# Side-chain replacements in a nanobody against a response regulator receiver protein

The target was a response regulator receiver protein from Chloroflexineae, possibly a single domain of it.

Target sequence: MTTFDILLIEDSPSQALQFRLMLEQAGYRVQVAGTGMEGWRAASVLKPRMILLDIDLPGLDGFQVLSRLKRDRATKGTPVVMLTHRDHVSSVQRAIDLGADDYLFKDDAAVALLPVVEQAMALAQVAHA

Starting nanobody, numbered sequentially along the chain: QVQLVESGGGSVQAGGSLRLSCAASGYTLSDLDVGWFRQAPGKEREGVAALSRDGLISYYADSVKGRFTVSLDNAKNTVYLQMNSLKPEDTALYYCAAKAGYSGLLLNPAAADYWGQGTQVTVSA

A model of the two together, with the target as the first chain:
Amino acid sequence: MTTFDILLIEDSPSQALQFRLMLEQAGYRVQVAGTGMEGWRAASVLKPRMILLDIDLPGLDGFQVLSRLKRDRATKGTPVVMLTHRDHVSSVQRAIDLGADDYLFKDDAAVALLPVVEQAMALAQVAHA
Amino acid sequence: QVQLVESGGGSVQAGGSLRLSCAASGYTLSDLDVGWFRQAPGKEREGVAALSRDGLISYYADSVKGRFTVSLDNAKNTVYLQMNSLKPEDTALYYCAAKAGYSGLLLNPAAADYWGQGTQVTVSA
Repeated sequence: MTTFDILLIEDSPSQALQFRLMLEQAGYRVQVAGTGMEGWRAASVLKPRMILLDIDLPGLDGFQVLSRLKRDRATKGTPVVMLTHRDHVSSVQRAIDLGADDYLFKDDAAVALLPVVEQAMALAQVAHA
Repeated sequence: QVQLVESGGGSVQAGGSLRLSCAASGYTLSDLDVGWFRQAPGKEREGVAALSRDGLISYYADSVKGRFTVSLDNAKNTVYLQMNSLKPEDTALYYCAAKAGYSGLLLNPAAADYWGQGTQVTVSA
């Protein structure tokens, strides 16, 4: 079994590639899931250290994925950071209310992606200690 | 230089209320993500509530959700933590912290750029 650090649930291939390259350049092992269903299954089976989850997913949308992750004993302890756009602030509050651990505006990714991931990783470490 | 000063702590009986204040100087709090943390004797410092910059997004730990409310007063450059229905388990030293730079919730003490000195809250049975 190959160990990986981050599950990125993002349906845009170009955005997924952008995020993956930034994370891999920082030394993280990344798995990408292009749909909410793929993401939920991967999280349940592979047990990543954290999840980056796009709010805007086709099919099983980001809120539904988030709700399932936070209800399931196997995944509820895994930090989830929501990826979103700045003009969707009300969607962020809904995600936080459903159990998301943080958020990241996609247009901030160049400066904020790695620090946000590091915070989520640090919080996961404290919760399991 | 940025300074955060907490006030409003004290002793209260279970079921009571207190409002903590975090007044800032040297920086505009609406440009910072603010977090409230607490540390009980013999325990690790834990995040209690967070308010994103501009007061847009609030977060609460499960242990305080529905009882605590975080808010920002821009005119006074002050963040408040309203604590209702207090329990003996809420007894702790409460700290205000702030983070500059990227937008996000301040949930990990290690991410804080600025800290207050803390204010004691004691809740008796």

All structures and binding outcomes here were computed, with no experimental measurements behind them.

## 1. L107R

Binder L107, in CDR3, packed against target L123. According to the prediction, the L107R variant bound far worse than the baseline, the starting design. Arginine formed a salt bridge with target D101 and hydrogen bonds to the backbone of target A100 and D101, while binder L105 lost its packing on target D102. These mostly attractive-looking changes did not explain the drop.

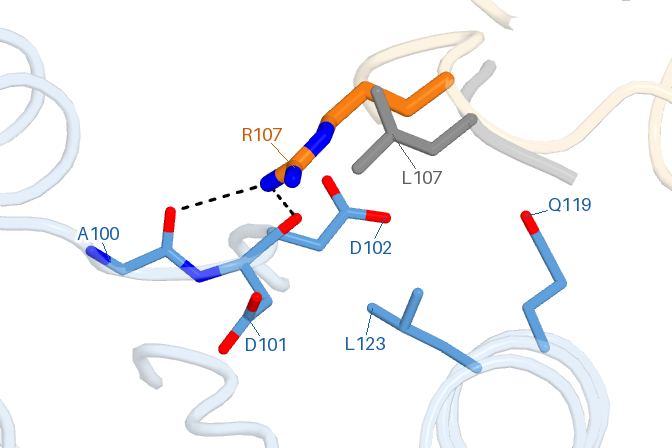
L107R near target D101 and L123, with the old side chain gray, the new one orange and target residues blue. These views use one predicted model apiece and draw its polar contacts as dashes; some don't hold up in repeat predictions, and the text doesn't count them.

## 2. N108V

Binder N108, in CDR3, rested on target Q119. Due to N108V, the modelled interaction was severely undermined. Valine touched target Q119, A122 and L123, but binder S103 lost contact with target F105. The wider nonpolar contact may have come at a cost elsewhere in this loop.

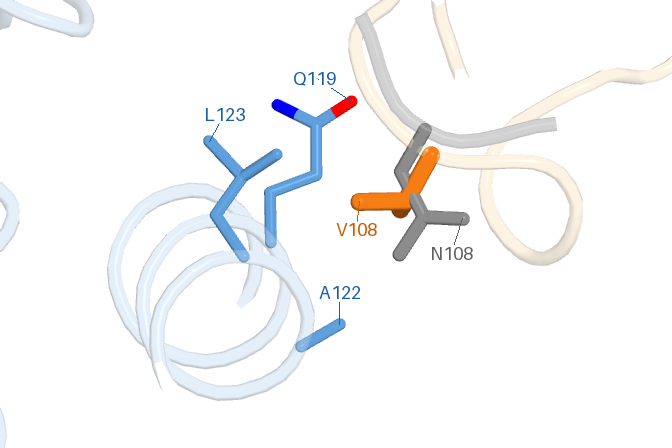
N108V beside target Q119, A122 and L123.

## 3. L107Y

Tyrosine replaced the binder leucine that lay against target L123. Engineered into the baseline, L107Y loosened predicted binding. The ring reached target D102 and Q119 as well as L123, so lost contact was not an evident cause.

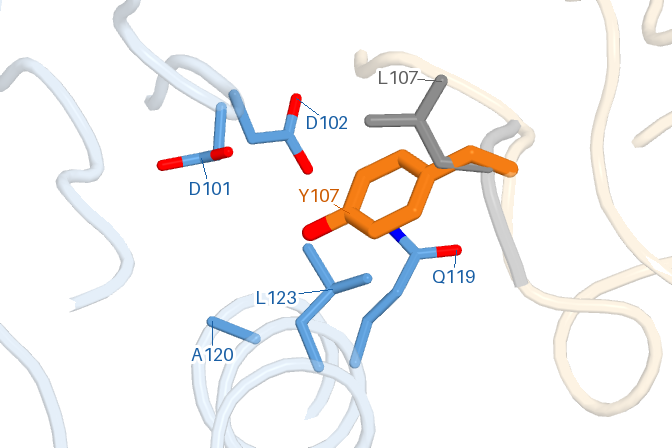
L107Y with target D102, Q119 and L123.

## 4. G104L

Binder G104, in CDR3, only grazed target D102 and Y103. Incorporating G104L sharply reduced predicted affinity. No reliable binding arrangement emerged. Glycine lacks a side chain and permits unusual backbone angles, and either property could have mattered here.

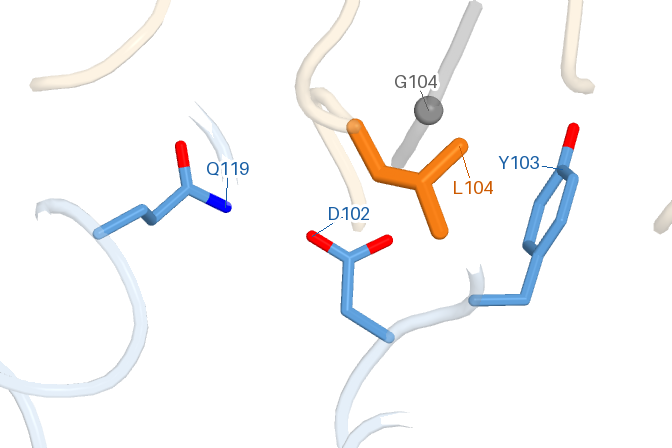
G104L near target D102, Y103 and Q119.

## 5. I57R

Binder I57, in CDR2, sat against target V89 and V92 on a helix and Y103 on a strand. The binder carrying I57R was predicted to underperform the baseline badly. Its placement became uncertain, probably because a long, charged side chain suited this hydrophobic patch poorly.

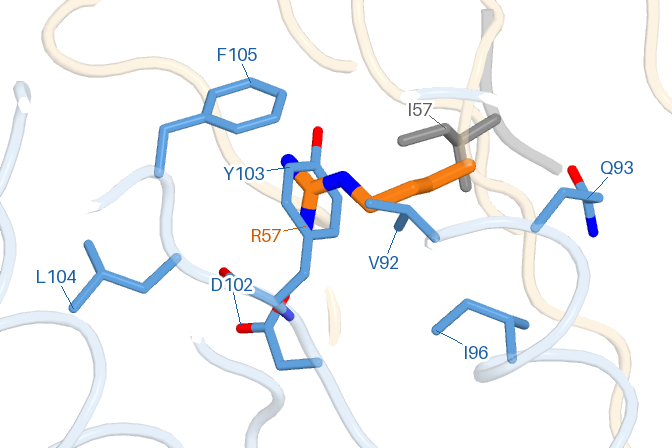
I57R laid onto the baseline's pose, near target V92, I96 and Y103.

## 6. L105Y

Binder L105, in CDR3, packed on target D102 and Y103, and its backbone hydrogen-bonded to target D102 and Q119. L105Y, when placed in the baseline, shifted predicted binding very unfavorably. The model found no convincing complex. The larger, rigid ring may have prevented the backbone from reaching its partners.

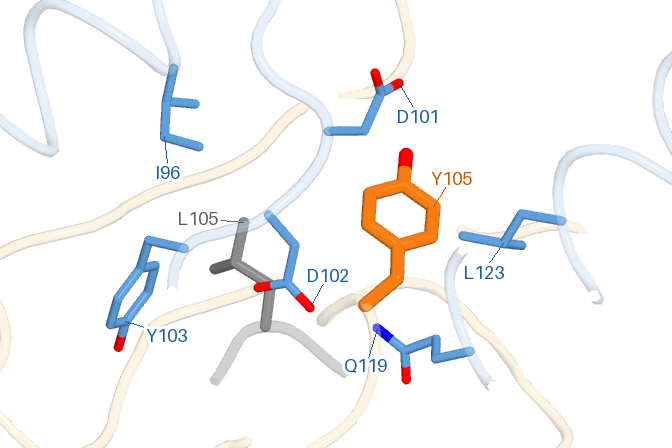
L105Y laid onto the baseline's pose, near target D102, Y103 and Q119.

## 7. I57F

Phenylalanine replaced the binder isoleucine on target V89, V92 and Y103. According to the prediction, the I57F variant bound worse than the baseline. The ring kept those partners and added target Q93 and I96, but binder S103, L105 and N108 each lost packing. Extra bulk in CDR2 may have unseated CDR3.

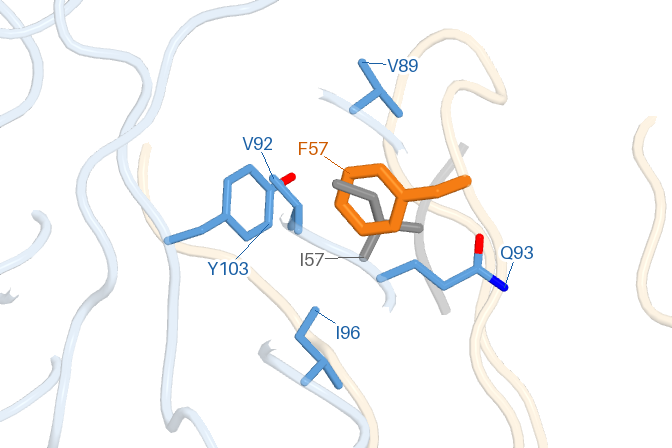
I57F among target V89, V92, Q93, I96 and Y103.

## 8. Y59D

Binder Y59, in CDR2, lay against target I96. Due to Y59D, the computed interaction was greatly weakened. The binder had no dependable pose, plausibly because a short, charged aspartate could not cover a nonpolar isoleucine as the ring had.

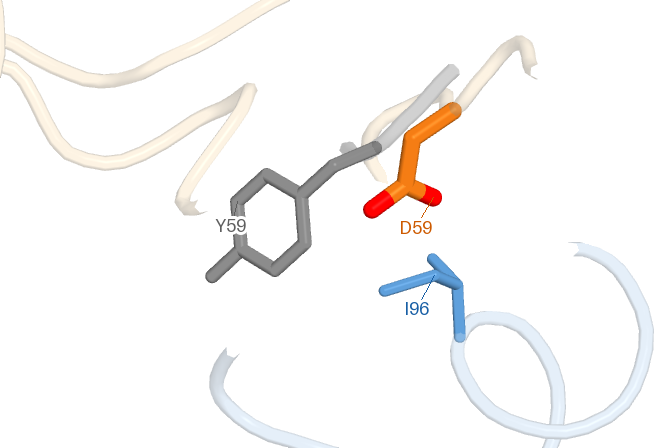
Y59D and target I96.

## 9. S52Y

Binder S52, in CDR2, made only marginal contact with target Y103. Engineered into the baseline, S52Y loosened predicted binding considerably. Tyrosine hardly engaged that residue either. Binder I57 lost target Y103, binder Y102 slid from target A112 and P115 toward V111, and binder R53 approached the like-charged target R86. The ring seemed to displace its neighbors without adding useful packing.

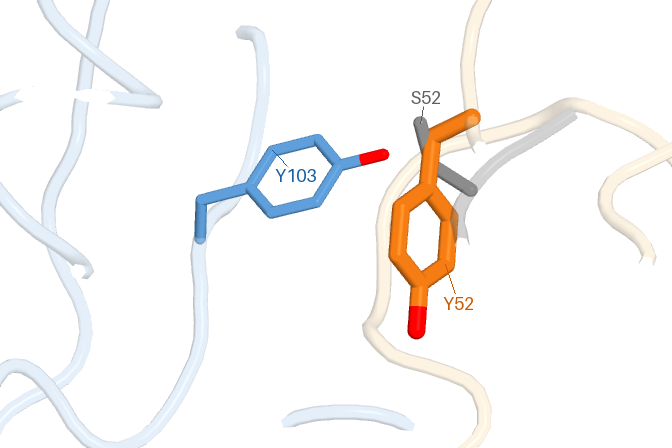
S52Y and target Y103.

## 10. D33L+V34I+A110G

Binder D33 and V34, in CDR1, and A110, in CDR3, had no steady contact with the target. Incorporating D33L+V34I+A110G boosted predicted affinity, and this variant became the baseline.

The new residues also stayed out of steady contact. However, binder S52 now packed on target Y103, and binder S103 traded packing on target F105 for a hydrogen bond to its backbone and packing on target L104. Binder Y102 lost target A112 and P115. The benefit was probably indirect, through loop shape, and could not be assigned to any one replacement.

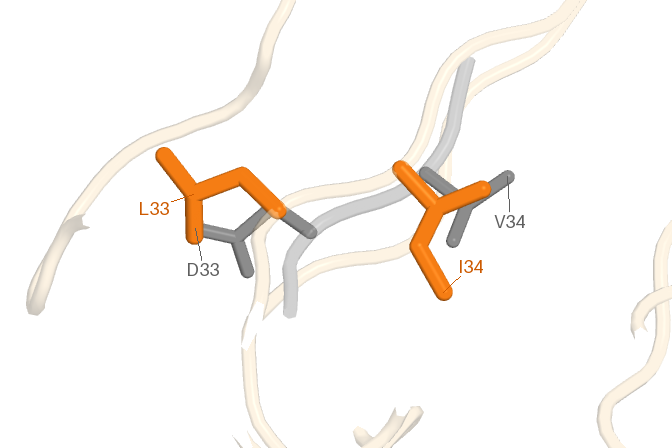
D33L and V34I, with no target residue close enough to be drawn.

## 11. S52I+Y59L+L107Y

Binder S52 touched target Y103, and binder Y59 touched target I96. Binder L107 now packed on target Q119 and L123, with a backbone hydrogen bond to Q119. The binder carrying S52I+Y59L+L107Y fell far short of the baseline in predicted binding. No trustworthy pose remained. L107Y had been unfavorable alone in the starting design, but the blame here could not be apportioned.

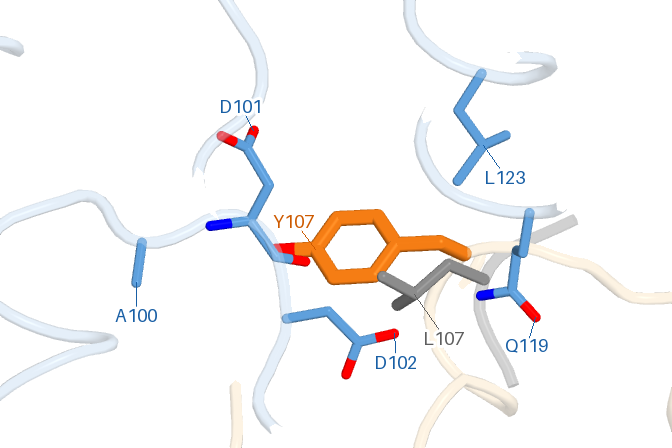
L107Y with target D102, Q119 and L123.

## 12. N108V

Binder N108 now both packed on target Q119 and hydrogen-bonded to it through the backbone. N108V, when placed in this baseline, shifted predicted binding favorably and was carried forward.

Valine kept both interactions and added target L123. Binder L107 moved from target L123 to D102, and binder S103 lost a backbone hydrogen bond to target D108. Since the same replacement had hurt in variant 2, the changes from variant 10 had presumably positioned CDR3 to benefit from a nonpolar group here.

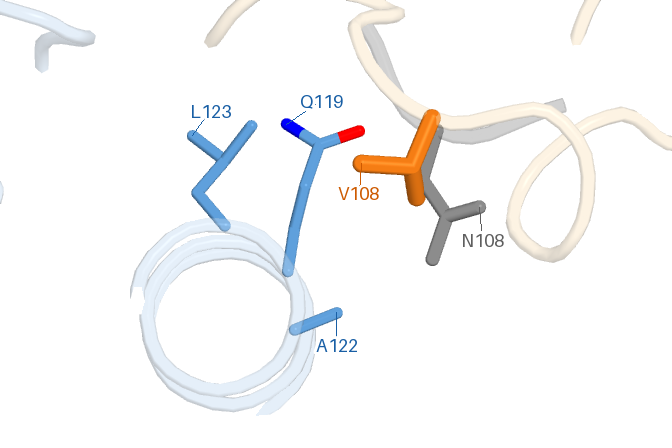
N108V beside target Q119, A122 and L123.

## 13. S58N+Y59V+V108T

In the binder, the S58 backbone hydrogen-bonded to target Q93, Y59 covered target I96, and V108 engaged target Q119 and L123. According to the prediction, the S58N+Y59V+V108T variant bound worse than the baseline. Those contacts all persisted, and threonine added a hydrogen bond to target Q119. Less nonpolar surface at binder positions 59 or 108 might have been responsible, but these replacements were not tested separately.

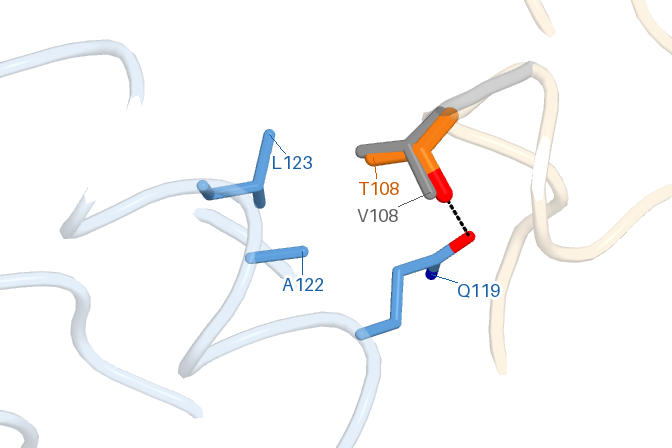
V108T beside target Q119, A122 and L123.

## 14. L107P

Binder L107 packed on target D102 and Q119, with its backbone hydrogen-bonded to Q119. Due to L107P, the predicted interaction was heavily undermined. The complex could not be modelled with confidence. Proline lacks an amide hydrogen and restricts the backbone, so it may have broken that bond or bent the loop.

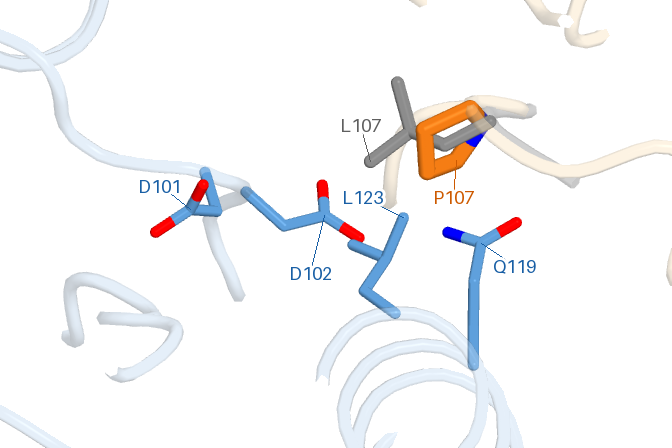
L107P laid onto the baseline's pose, near target D102, Q119 and L123.

## 15. G104W

Binder G104 now formed a backbone-to-backbone hydrogen bond with target Y103. Engineered into the baseline, G104W loosened predicted binding drastically. As with leucine, no credible pose was found, suggesting that this close approach to the target's strand left no room for a bulky side chain.

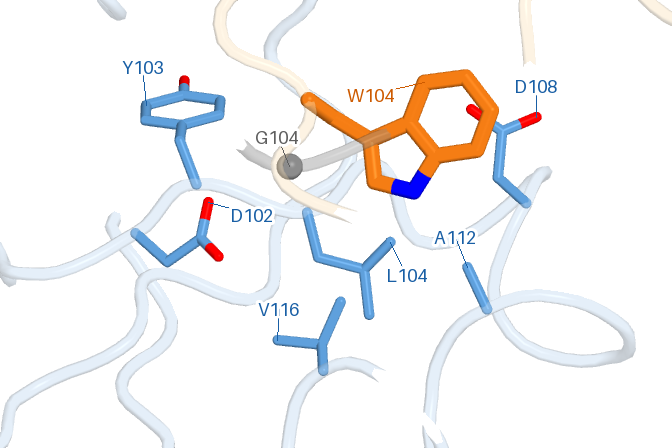
G104W near target D102, Y103 and L104.

## 16. L107R

Binder L107 still lay on target D102 and Q119, away from L123. Incorporating L107R raised predicted affinity, and this variant became the baseline.

Arginine formed a salt bridge with target D101 and a hydrogen bond to its backbone, kept the backbone bond to target Q119, and packed on target L123. The salt bridge had also appeared in variant 1, but without those last interactions. The reshaped loop apparently let arginine reach the charge while staying seated against the helix.

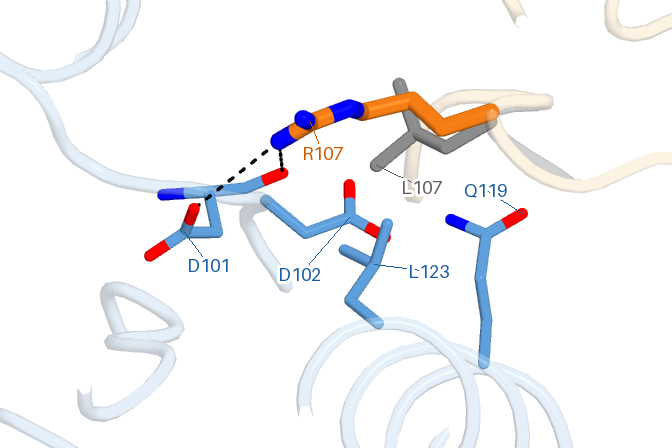
L107R with target D101, D102, Q119 and L123.

## What the predictions favored

The best design carried D33L+V34I+L107R+N108V+A110G. It was predicted to bind far better than the start, with a confidently modelled interface.

Its sequence: QVQLVESGGGSVQAGGSLRLSCAASGYTLSDLLIGWFRQAPGKEREGVAALSRDGLISYYADSVKGRFTVSLDNAKNTVYLQMNSLKPEDTALYYCAAKAGYSGLLRVPGAADYWGQGTQVTVSA

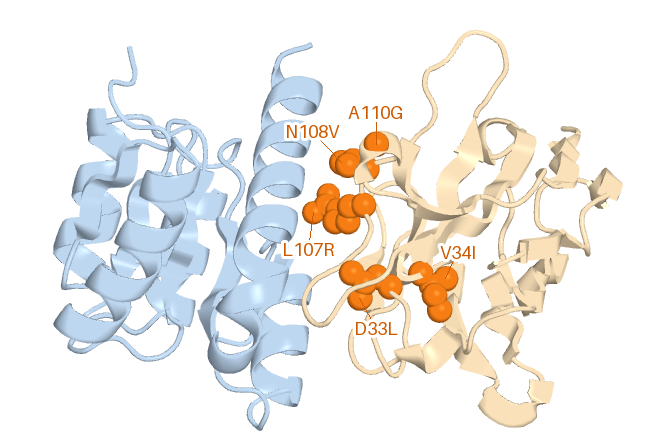
The whole final complex, with the target pale blue, the binder pale orange and side chains differing from the start as orange spheres.

In CDR2, the predictions favored hydrophobic cover for target V89, V92, I96 and Y103, supplied largely by binder I57 and Y59. A small residue suited binder position 52, and the backbone at binder position 58 bonded to target Q93.

In CDR3, they favored glycine at binder position 104 and leucine at 105, keeping the backbone close to target D102, Y103 and Q119. Binder Y102 and S103 held the adjoining surface around target L104, F105, D108 and V111. Arginine at binder position 107 suited target D101, and valine at 108 suited target A122 and L123, but each helped only after other replacements were in place.

The predictions disfavored charge at binder positions 57 and 59, bulk at 52 and 104, aromatic rings at 57, 105 and 107, and proline at 107. Added contacts appeared most useful when the rest of the interface stayed seated.